User: The target is an autotransporter outer membrane beta-barrel domain-containing protein from Shewanella, possibly just one domain: MALLIPSITLSSGLELTNALAVVSDLNVSNNVSTSERLDVVSSPGDGDAVNEHYQIVTTSHGGKNASFMVSVFMNEQAFNDGKPPIEQLKEGRSTKVFSVNLLADEYKELEARTAAYSHLVKQTGFIDSVSIETLSV

The starting binder is a nanobody, numbered sequentially along its chain: QVQLQESGGGLVQAGGSLRLSCAASGSTISTYYNTWYRQAPGKQREWVATMFKSGSTHYASSVEGRFTLSRDNAKNTVYLQMNSLKPEDTAVYYCNLNHLPLEYWGQGTQVTVSS

Co-folded model of the target and the binder:
Amino acid sequence: MALLIPSITLSSGLELTNALAVVSDLNVSNNVSTSERLDVVSSPGDGDAVNEHYQIVTTSHGGKNASFMVSVFMNEQAFNDGKPPIEQLKEGRSTKVFSVNLLADEYKELEARTAAYSHLVKQTGFIDSVSIETLSV
Amino acid sequence: QVQLQESGGGLVQAGGSLRLSCAASGSTISTYYNTWYRQAPGKQREWVATMFKSGSTHYASSVEGRFTLSRDNAKNTVYLQMNSLKPEDTAVYYCNLNHLPLEYWGQGTQVTVSS
Repeated sequence: MALLIPSITLSSGLELTNALAVVSDLNVSNNVSTSERLDVVSSPGDGDAVNEHYQIVTTSHGGKNASFMVSVFMNEQAFNDGKPPIEQLKEGRSTKVFSVNLLADEYKELEARTAAYSHLVKQTGFIDSVSIETLSV
Repeated sequence: QVQLQESGGGLVQAGGSLRLSCAASGSTISTYYNTWYRQAPGKQREWVATMFKSGSTHYASSVEGRFTLSRDNAKNTVYLQMNSLKPEDTAVYYCNLNHLPLEYWGQGTQVTVSS
């Protein structure tokens, strides 16, 4: 999977047409902890009586995130020929790291790589891009 | 439910032409990116061409100048005009609609180019 980008300007000032952007260095961090406890729940009974019963209460805390970088290839041919990427996208002097909350409603039913691309197409500079299948995964 | 039906495949001699059609139901094709893929026997599926929502078209280097995408919104159909066909173009051609995370595939249509 990759994004086909009709036009992109790299940090070097190089302009590309029909470039491929590939999600690289995808890392999933899952720090969700789940706790269960037995709680007593009261409910009204007949007359003044109270019914008590136990239930398991589950609480979750922490986050689940994907972080990734984006490698830009000259075009589809260069990618399929195994040429190296021209550049990883930068923010200033550093490689740009993208992050997505995998617990968000729009992403929680998606595989992490699909969520990454779904997030990326919404970012500035990628709005006019489309996911395509490539000869490489 | 979105469904895609490809048609127009068949047997053609090298140098000939075919027009593939992808008719969509259950959705409006202009709200998606419209892509064609192909898969030859024993090979991985490869990207052929994409039409953007704007109508702009982009092609794999192997087919550029020979293949042309078009769209008829009234018929909710995308077309792939294939000219100057070569034996290497022999494959099952698949229509795809994409607007991540949504993606839909057709069943494919066979194109066979004889030498």

Where do they meet?

Expert: The site includes the target's Leu4, Pro6 and Asn18, the stretch from Asp128 to Glu133, and nearby helices. The binder meets it with all three CDR loops and part of its framework. Every structure and effect on binding here is a computed estimate, not a measurement.

User: Does changing the binder's tyrosine 33 to tryptophan make it bind more tightly or more loosely?

Expert: Far more loosely, by prediction. In CDR1, Tyr33 hydrogen-bonds to the backbone of target Ser129 and rests against Val130. With tryptophan, no reliable pose emerges, perhaps because the double ring is too bulky.

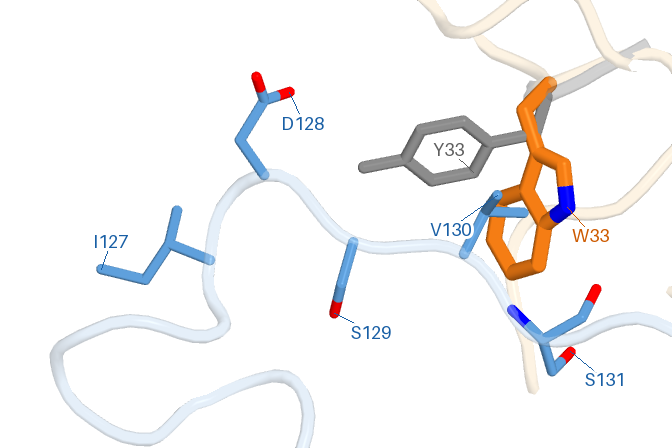
Tyrosine 33 to tryptophan, overlaid on the earlier pose near target Ser129 and Val130, with the old side chain gray, the new one orange and target residues blue. Here and below, any dashes link polar atoms that lie close in one sampled model; a bond that most other predictions lack is treated as absent in the text.

User: Does proline 101 to isoleucine bind more tightly than the running best?

Expert: No, it is predicted to bind much less tightly. Pro101 in CDR3 lies against target Leu110, and the variant cannot be placed with confidence. Isoleucine is also hydrophobic, so the loop may depend on proline's rigidity.

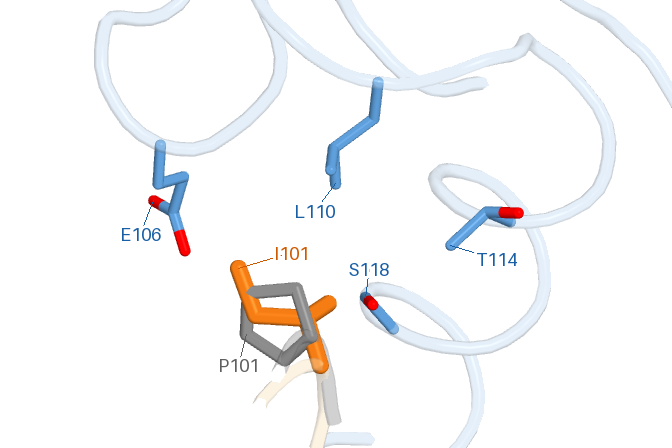
Proline 101 to isoleucine, near target Leu110.

User: Is the interaction likely to be reinforced by tyrosine 33 to histidine?

Expert: Yes, the model has it reinforced, and this becomes the running best. His33 keeps the backbone hydrogen bond and the Val130 contact, and also presses against target Ser129. Nearby, binder Thr50 gains target Leu4, while binder Phe52 lets go of target Asp128 and Ser129. A smaller polar ring seems to fit better.

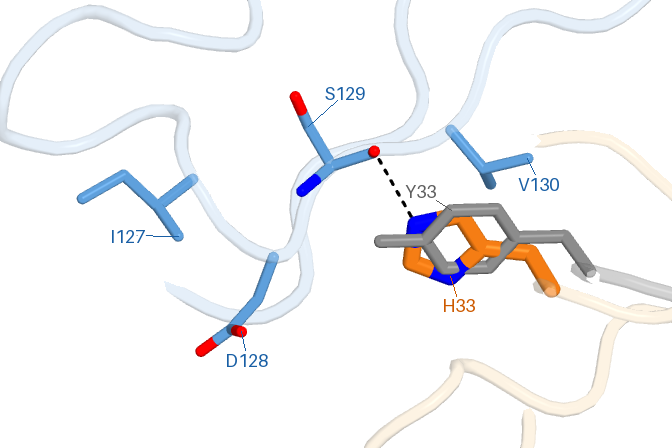
Tyrosine 33 to histidine, beside target Ser129 and Val130.

User: Is phenylalanine 52 to leucine likely to gain or lose affinity?

Expert: It is expected to lose a great deal. Phe52 in CDR2 spans the target's hydrophobic Leu4, Pro6 and Val130. Leucine keeps Val130 and reaches Asp128 but gives up the other two, suggesting that this patch needs a broad ring.

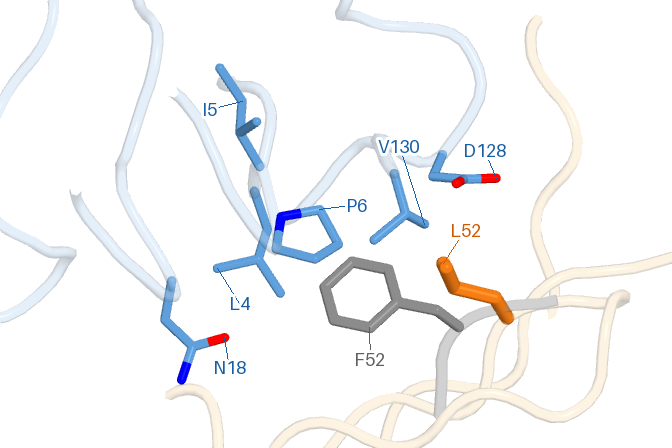
Phenylalanine 52 to leucine, among target Leu4, Pro6, Asp128 and Val130.

User: Should threonine 50 to glycine count as a gain in binding?

Expert: No, it is a large predicted loss. Thr50 in CDR2 touches target Leu4, and the glycine variant has no dependable pose. Removing the side chain may leave a gap or loosen the binder's strand.

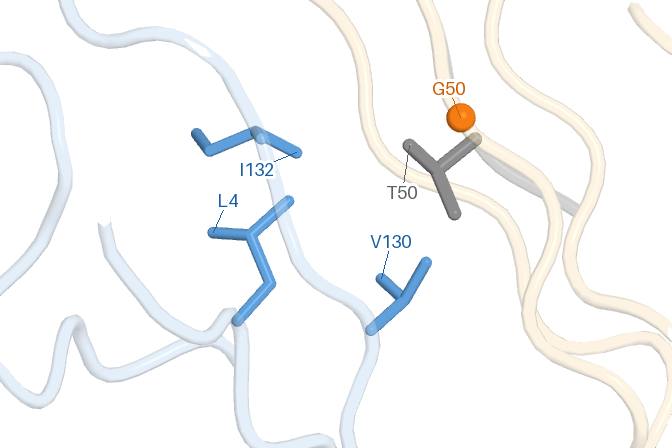
Threonine 50 to glycine, near target Leu4.

User: Is threonine 50 to tyrosine tighter or looser?

Expert: Much looser, the model suggests. Again no trustworthy complex forms. A large ring probably crowds the spot where threonine meets target Leu4, so both shrinking and enlarging this residue appear costly.

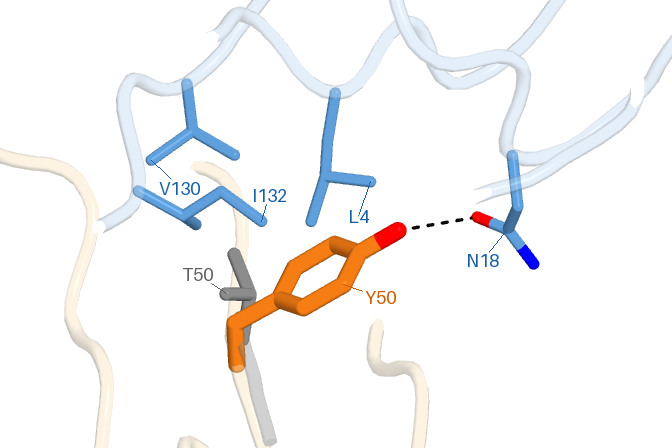
Threonine 50 to tyrosine, near target Leu4 and Val130.

User: Does proline 101 to valine tighten binding?

Expert: No, predicted binding is far weaker. The binder's placement becomes uncertain, leaving no evidence that valine can take over the contact with target Leu110. As with isoleucine, losing proline's backbone constraint may be the cause.

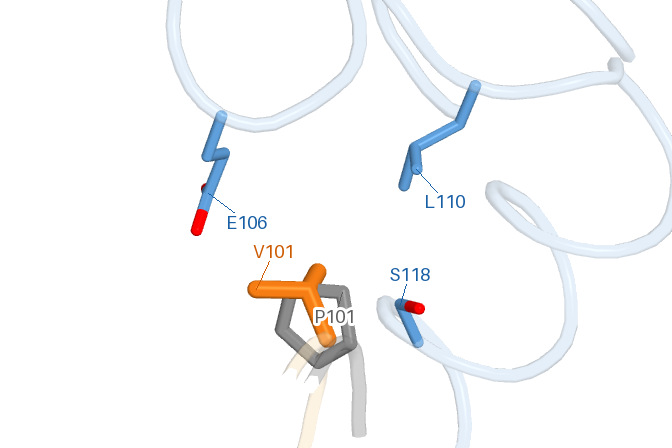
Proline 101 to valine, overlaid on the earlier pose near target Leu110.

User: Would threonine 35 to arginine with asparagine 98 to threonine reinforce the interaction?

Expert: No, the pair likely undermines it severely. Thr35 in CDR1 grazes target Val130 and Ile132, while Asn98 in CDR3 touches Val130 and hydrogen-bonds to Ser131. The variant has no reliable pose. A long charged group beside hydrophobic residues could be responsible, as could the shorter side chain at 98.

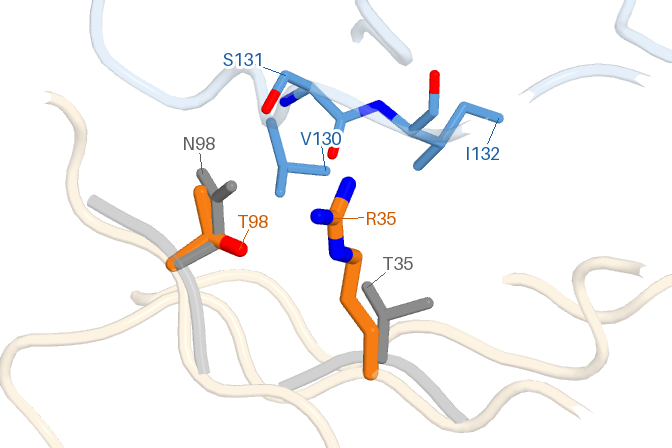
Threonine 35 to arginine and asparagine 98 to threonine, overlaid on the earlier pose along target Val130, Ser131 and Ile132.

User: Does phenylalanine 52 to tyrosine with proline 101 to leucine gain or lose affinity?

Expert: It loses heavily in the prediction, and the model cannot settle on a complex. The edits disturb both the target's Leu4, Pro6 and Val130 patch and its Leu110 contact. Replacing Pro101 is already costly in other steps, so tyrosine's own effect stays unknown.

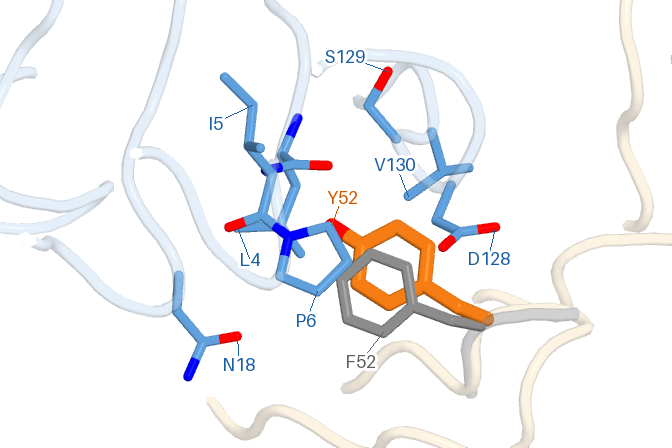
Phenylalanine 52 to tyrosine, overlaid on the earlier pose near target Leu4, Pro6 and Val130.

User: Is asparagine 98 to isoleucine a gain-of-binding edit?

Expert: No, computed binding drops sharply, with no convincing pose. Isoleucine might suit target Val130, but its side chain cannot replace asparagine's hydrogen bond to Ser131.

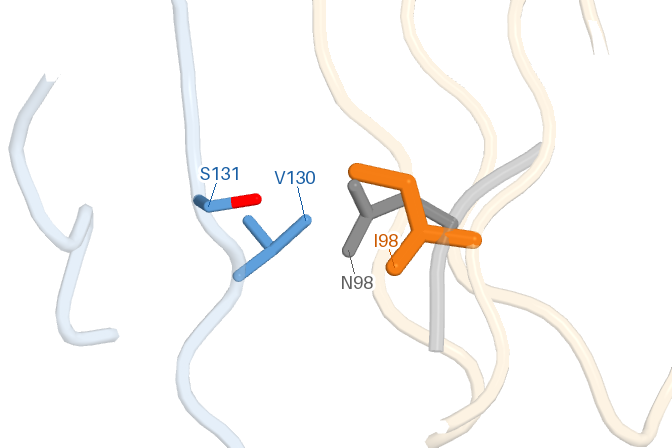
Asparagine 98 to isoleucine, overlaid on the earlier pose by target Val130 and Ser131.

User: Does asparagine 98 to serine bind more tightly or more loosely?

Expert: Much more loosely, as modelled. Serine only brushes target Val130 and Ser131, and the hydrogen bond disappears. Polarity alone seems insufficient without asparagine's reach.

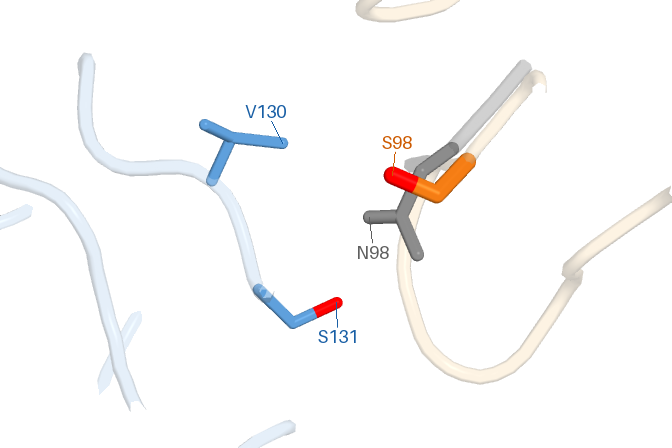
Asparagine 98 to serine, by target Val130 and Ser131.

User: Is asparagine 98 to phenylalanine tighter than the running best?

Expert: No, it is expected to be far weaker, and its pose is unresolved. The ring adds bulk and offers target Ser131 no hydrogen bond. Together, these steps suggest that position 98 needs both the length and the polarity of asparagine.

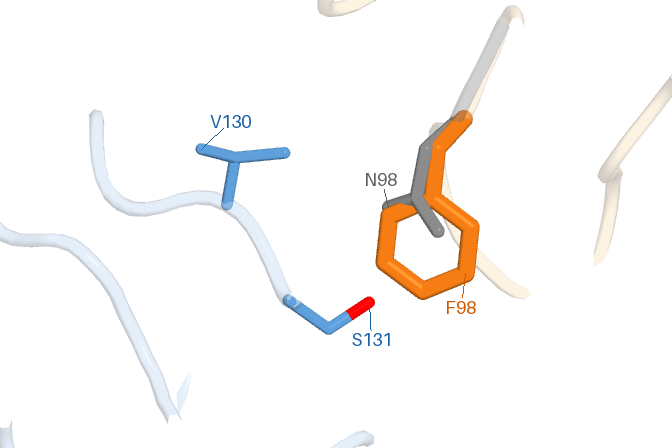
Asparagine 98 to phenylalanine, overlaid on the earlier pose by target Val130 and Ser131.

User: Is histidine 58 to tyrosine likely to strengthen the interaction?

Expert: Yes, it likely does, and the edit joins His33 in the running best. His58 in CDR2 touches target Leu4 and Asn18 and hydrogen-bonds to the latter. Tyrosine keeps both contacts but drops the bond, so the contacts alone don't explain the gain. Its larger ring may cover Leu4 better.

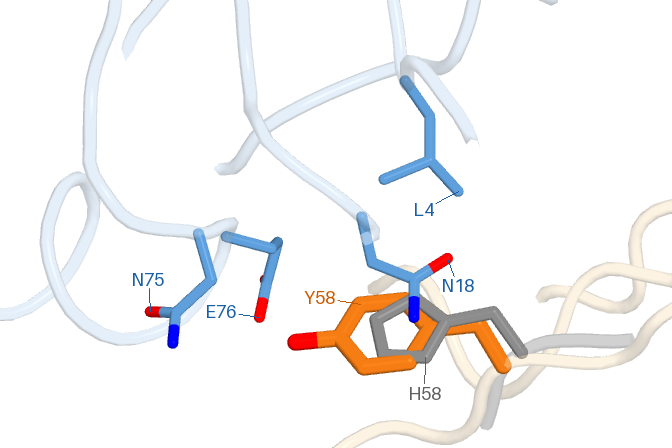
Histidine 58 to tyrosine, beside target Leu4 and Asn18.

User: How is affinity likely to move with threonine 50 to methionine and phenylalanine 52 to valine?

Expert: Steeply down, by prediction. Met50 keeps target Leu4 and adds Val130, but Val52 loses Leu4 and only skims Pro6, Asp128 and Val130. Binder His33 also loses its hydrogen bond to the target backbone. The missing ring is a plausible cause, though methionine's share cannot be separated.

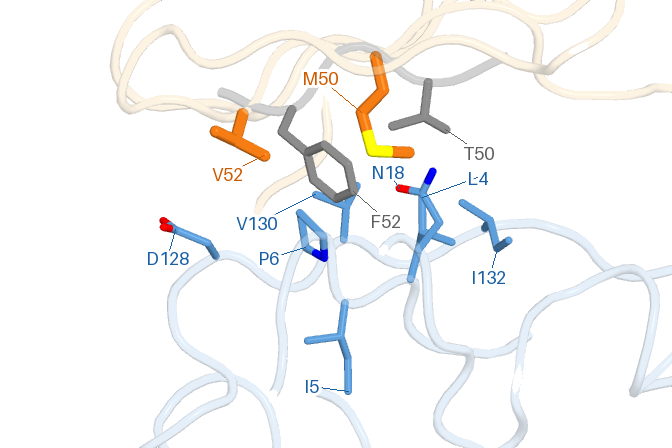
Threonine 50 to methionine and phenylalanine 52 to valine, near target Leu4, Pro6 and Val130.

User: Should phenylalanine 52 to isoleucine be considered a gain?

Expert: No, it is a large modelled loss. Like leucine, isoleucine meets target Asp128 and Val130 while abandoning Leu4 and Pro6. The bond from binder His33 to target Ser129 goes too. Aliphatic side chains apparently cannot span this patch.

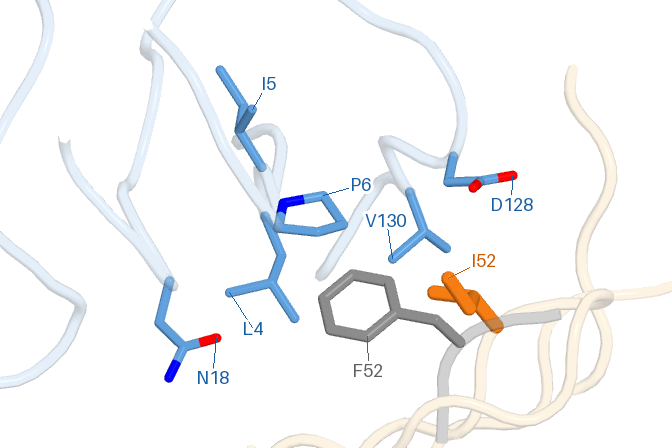
Phenylalanine 52 to isoleucine, among target Leu4, Pro6, Asp128 and Val130.

User: Does leucine 100 to proline tighten or loosen binding?

Expert: Neither; predicted binding is about the same, and the running best stays. Leu100 in CDR3 lies against target Tyr117, Ser118 and Ser131, whereas proline merely grazes Val121. The binder also loses hydrogen bonds to target Ser129 and Ser131 and its contact with Leu110. New backbone hydrogen bonds involving target Asn18 and Thr134 may compensate.

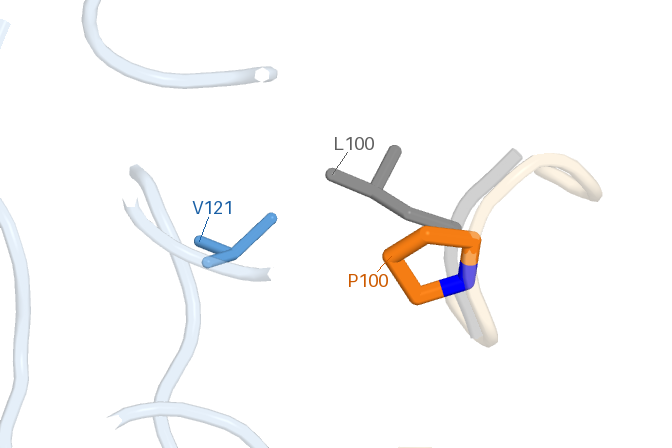
Leucine 100 to proline near target Val121, with the old binder overlaid on the new pose.

User: Does threonine 35 to leucine with glutamate 103 to glutamine bind more tightly?

Expert: Yes, it is predicted to, and both edits enter the running best. Thr35 only skims target Ile132, while Leu35 settles against Val130, a hydrophobic match. Glu103 in CDR3 has no steady contact, and the uncharged Gln103 brushes target Ser131. Binder Lys53 and Asn98 add hydrogen bonds to target Asp128 and the Ser131 backbone, respectively. Neither edit can be credited alone.

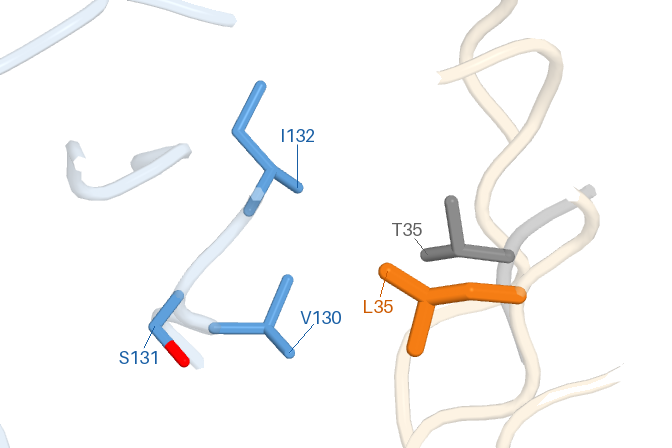
Threonine 35 to leucine, by target Val130 and Ile132.

User: Would threonine 31 to aspartate with leucine 100 to serine reinforce the interaction?

Expert: No, the model leaves it about as it is, so neither edit is kept. Position 31 in CDR1 makes no lasting contact either way. Ser100 trades leucine's packing for a hydrogen bond to target Ser118. New bonds to target Asn18 may offset those lost to the backbone of Ser131 and Glu133.

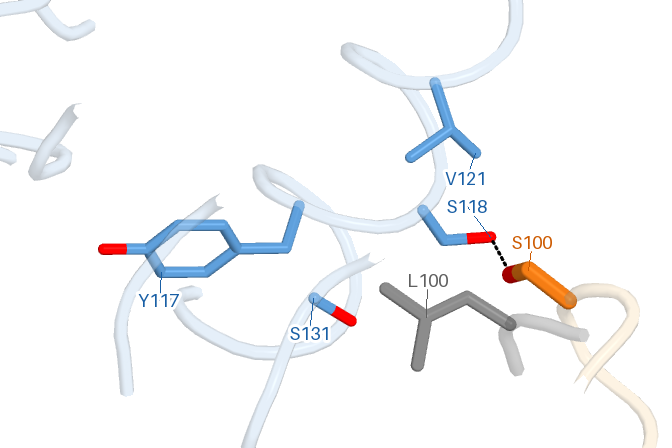
Leucine 100 to serine, near target Tyr117, Ser118 and Ser131.

User: Which design is best overall?

Expert: The one with His33, Leu35, Tyr58 and Gln103. It is predicted to bind far better than the start, with a confidently modelled interface: QVQLQESGGGLVQAGGSLRLSCAASGSTISTYHNLWYRQAPGKQREWVATMFKSGSTYYASSVEGRFTLSRDNAKNTVYLQMNSLKPEDTAVYYCNLNHLPLQYWGQGTQVTVSS

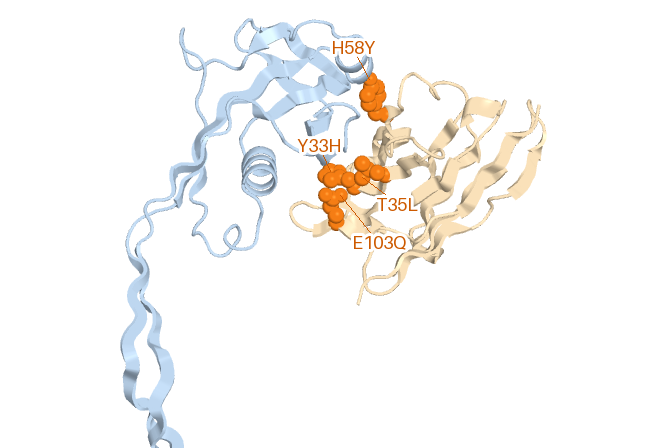
The final complex, with the target pale blue, the binder pale orange and the changed side chains as orange spheres.

User: What does this target want from a binder?

Expert: The predictions favor hydrophobic cover for its Leu4, Pro6 and Val130, together with hydrogen bonds along Asp128 to Glu133. On the binder, that means a broad ring at 52, tyrosine at 58 and a modest threonine at 50. It also means a compact polar ring at 33 for the target's Ser129 backbone, asparagine at 98 for Ser131, and proline at 101 against Leu110. Leu35 and Gln103 are favored as a pair, while position 100 appears tolerant.

In the framework, Trp47 covers target Leu4, Glu76 and Ile132, and Tyr37, Arg45 and Trp105 surround target Glu133, with Arg45 forming a salt bridge. No step tests these positions.

The predictions argue against tryptophan at 33, glycine or tyrosine at 50, aliphatic side chains at 52, and replacing Asn98 or Pro101.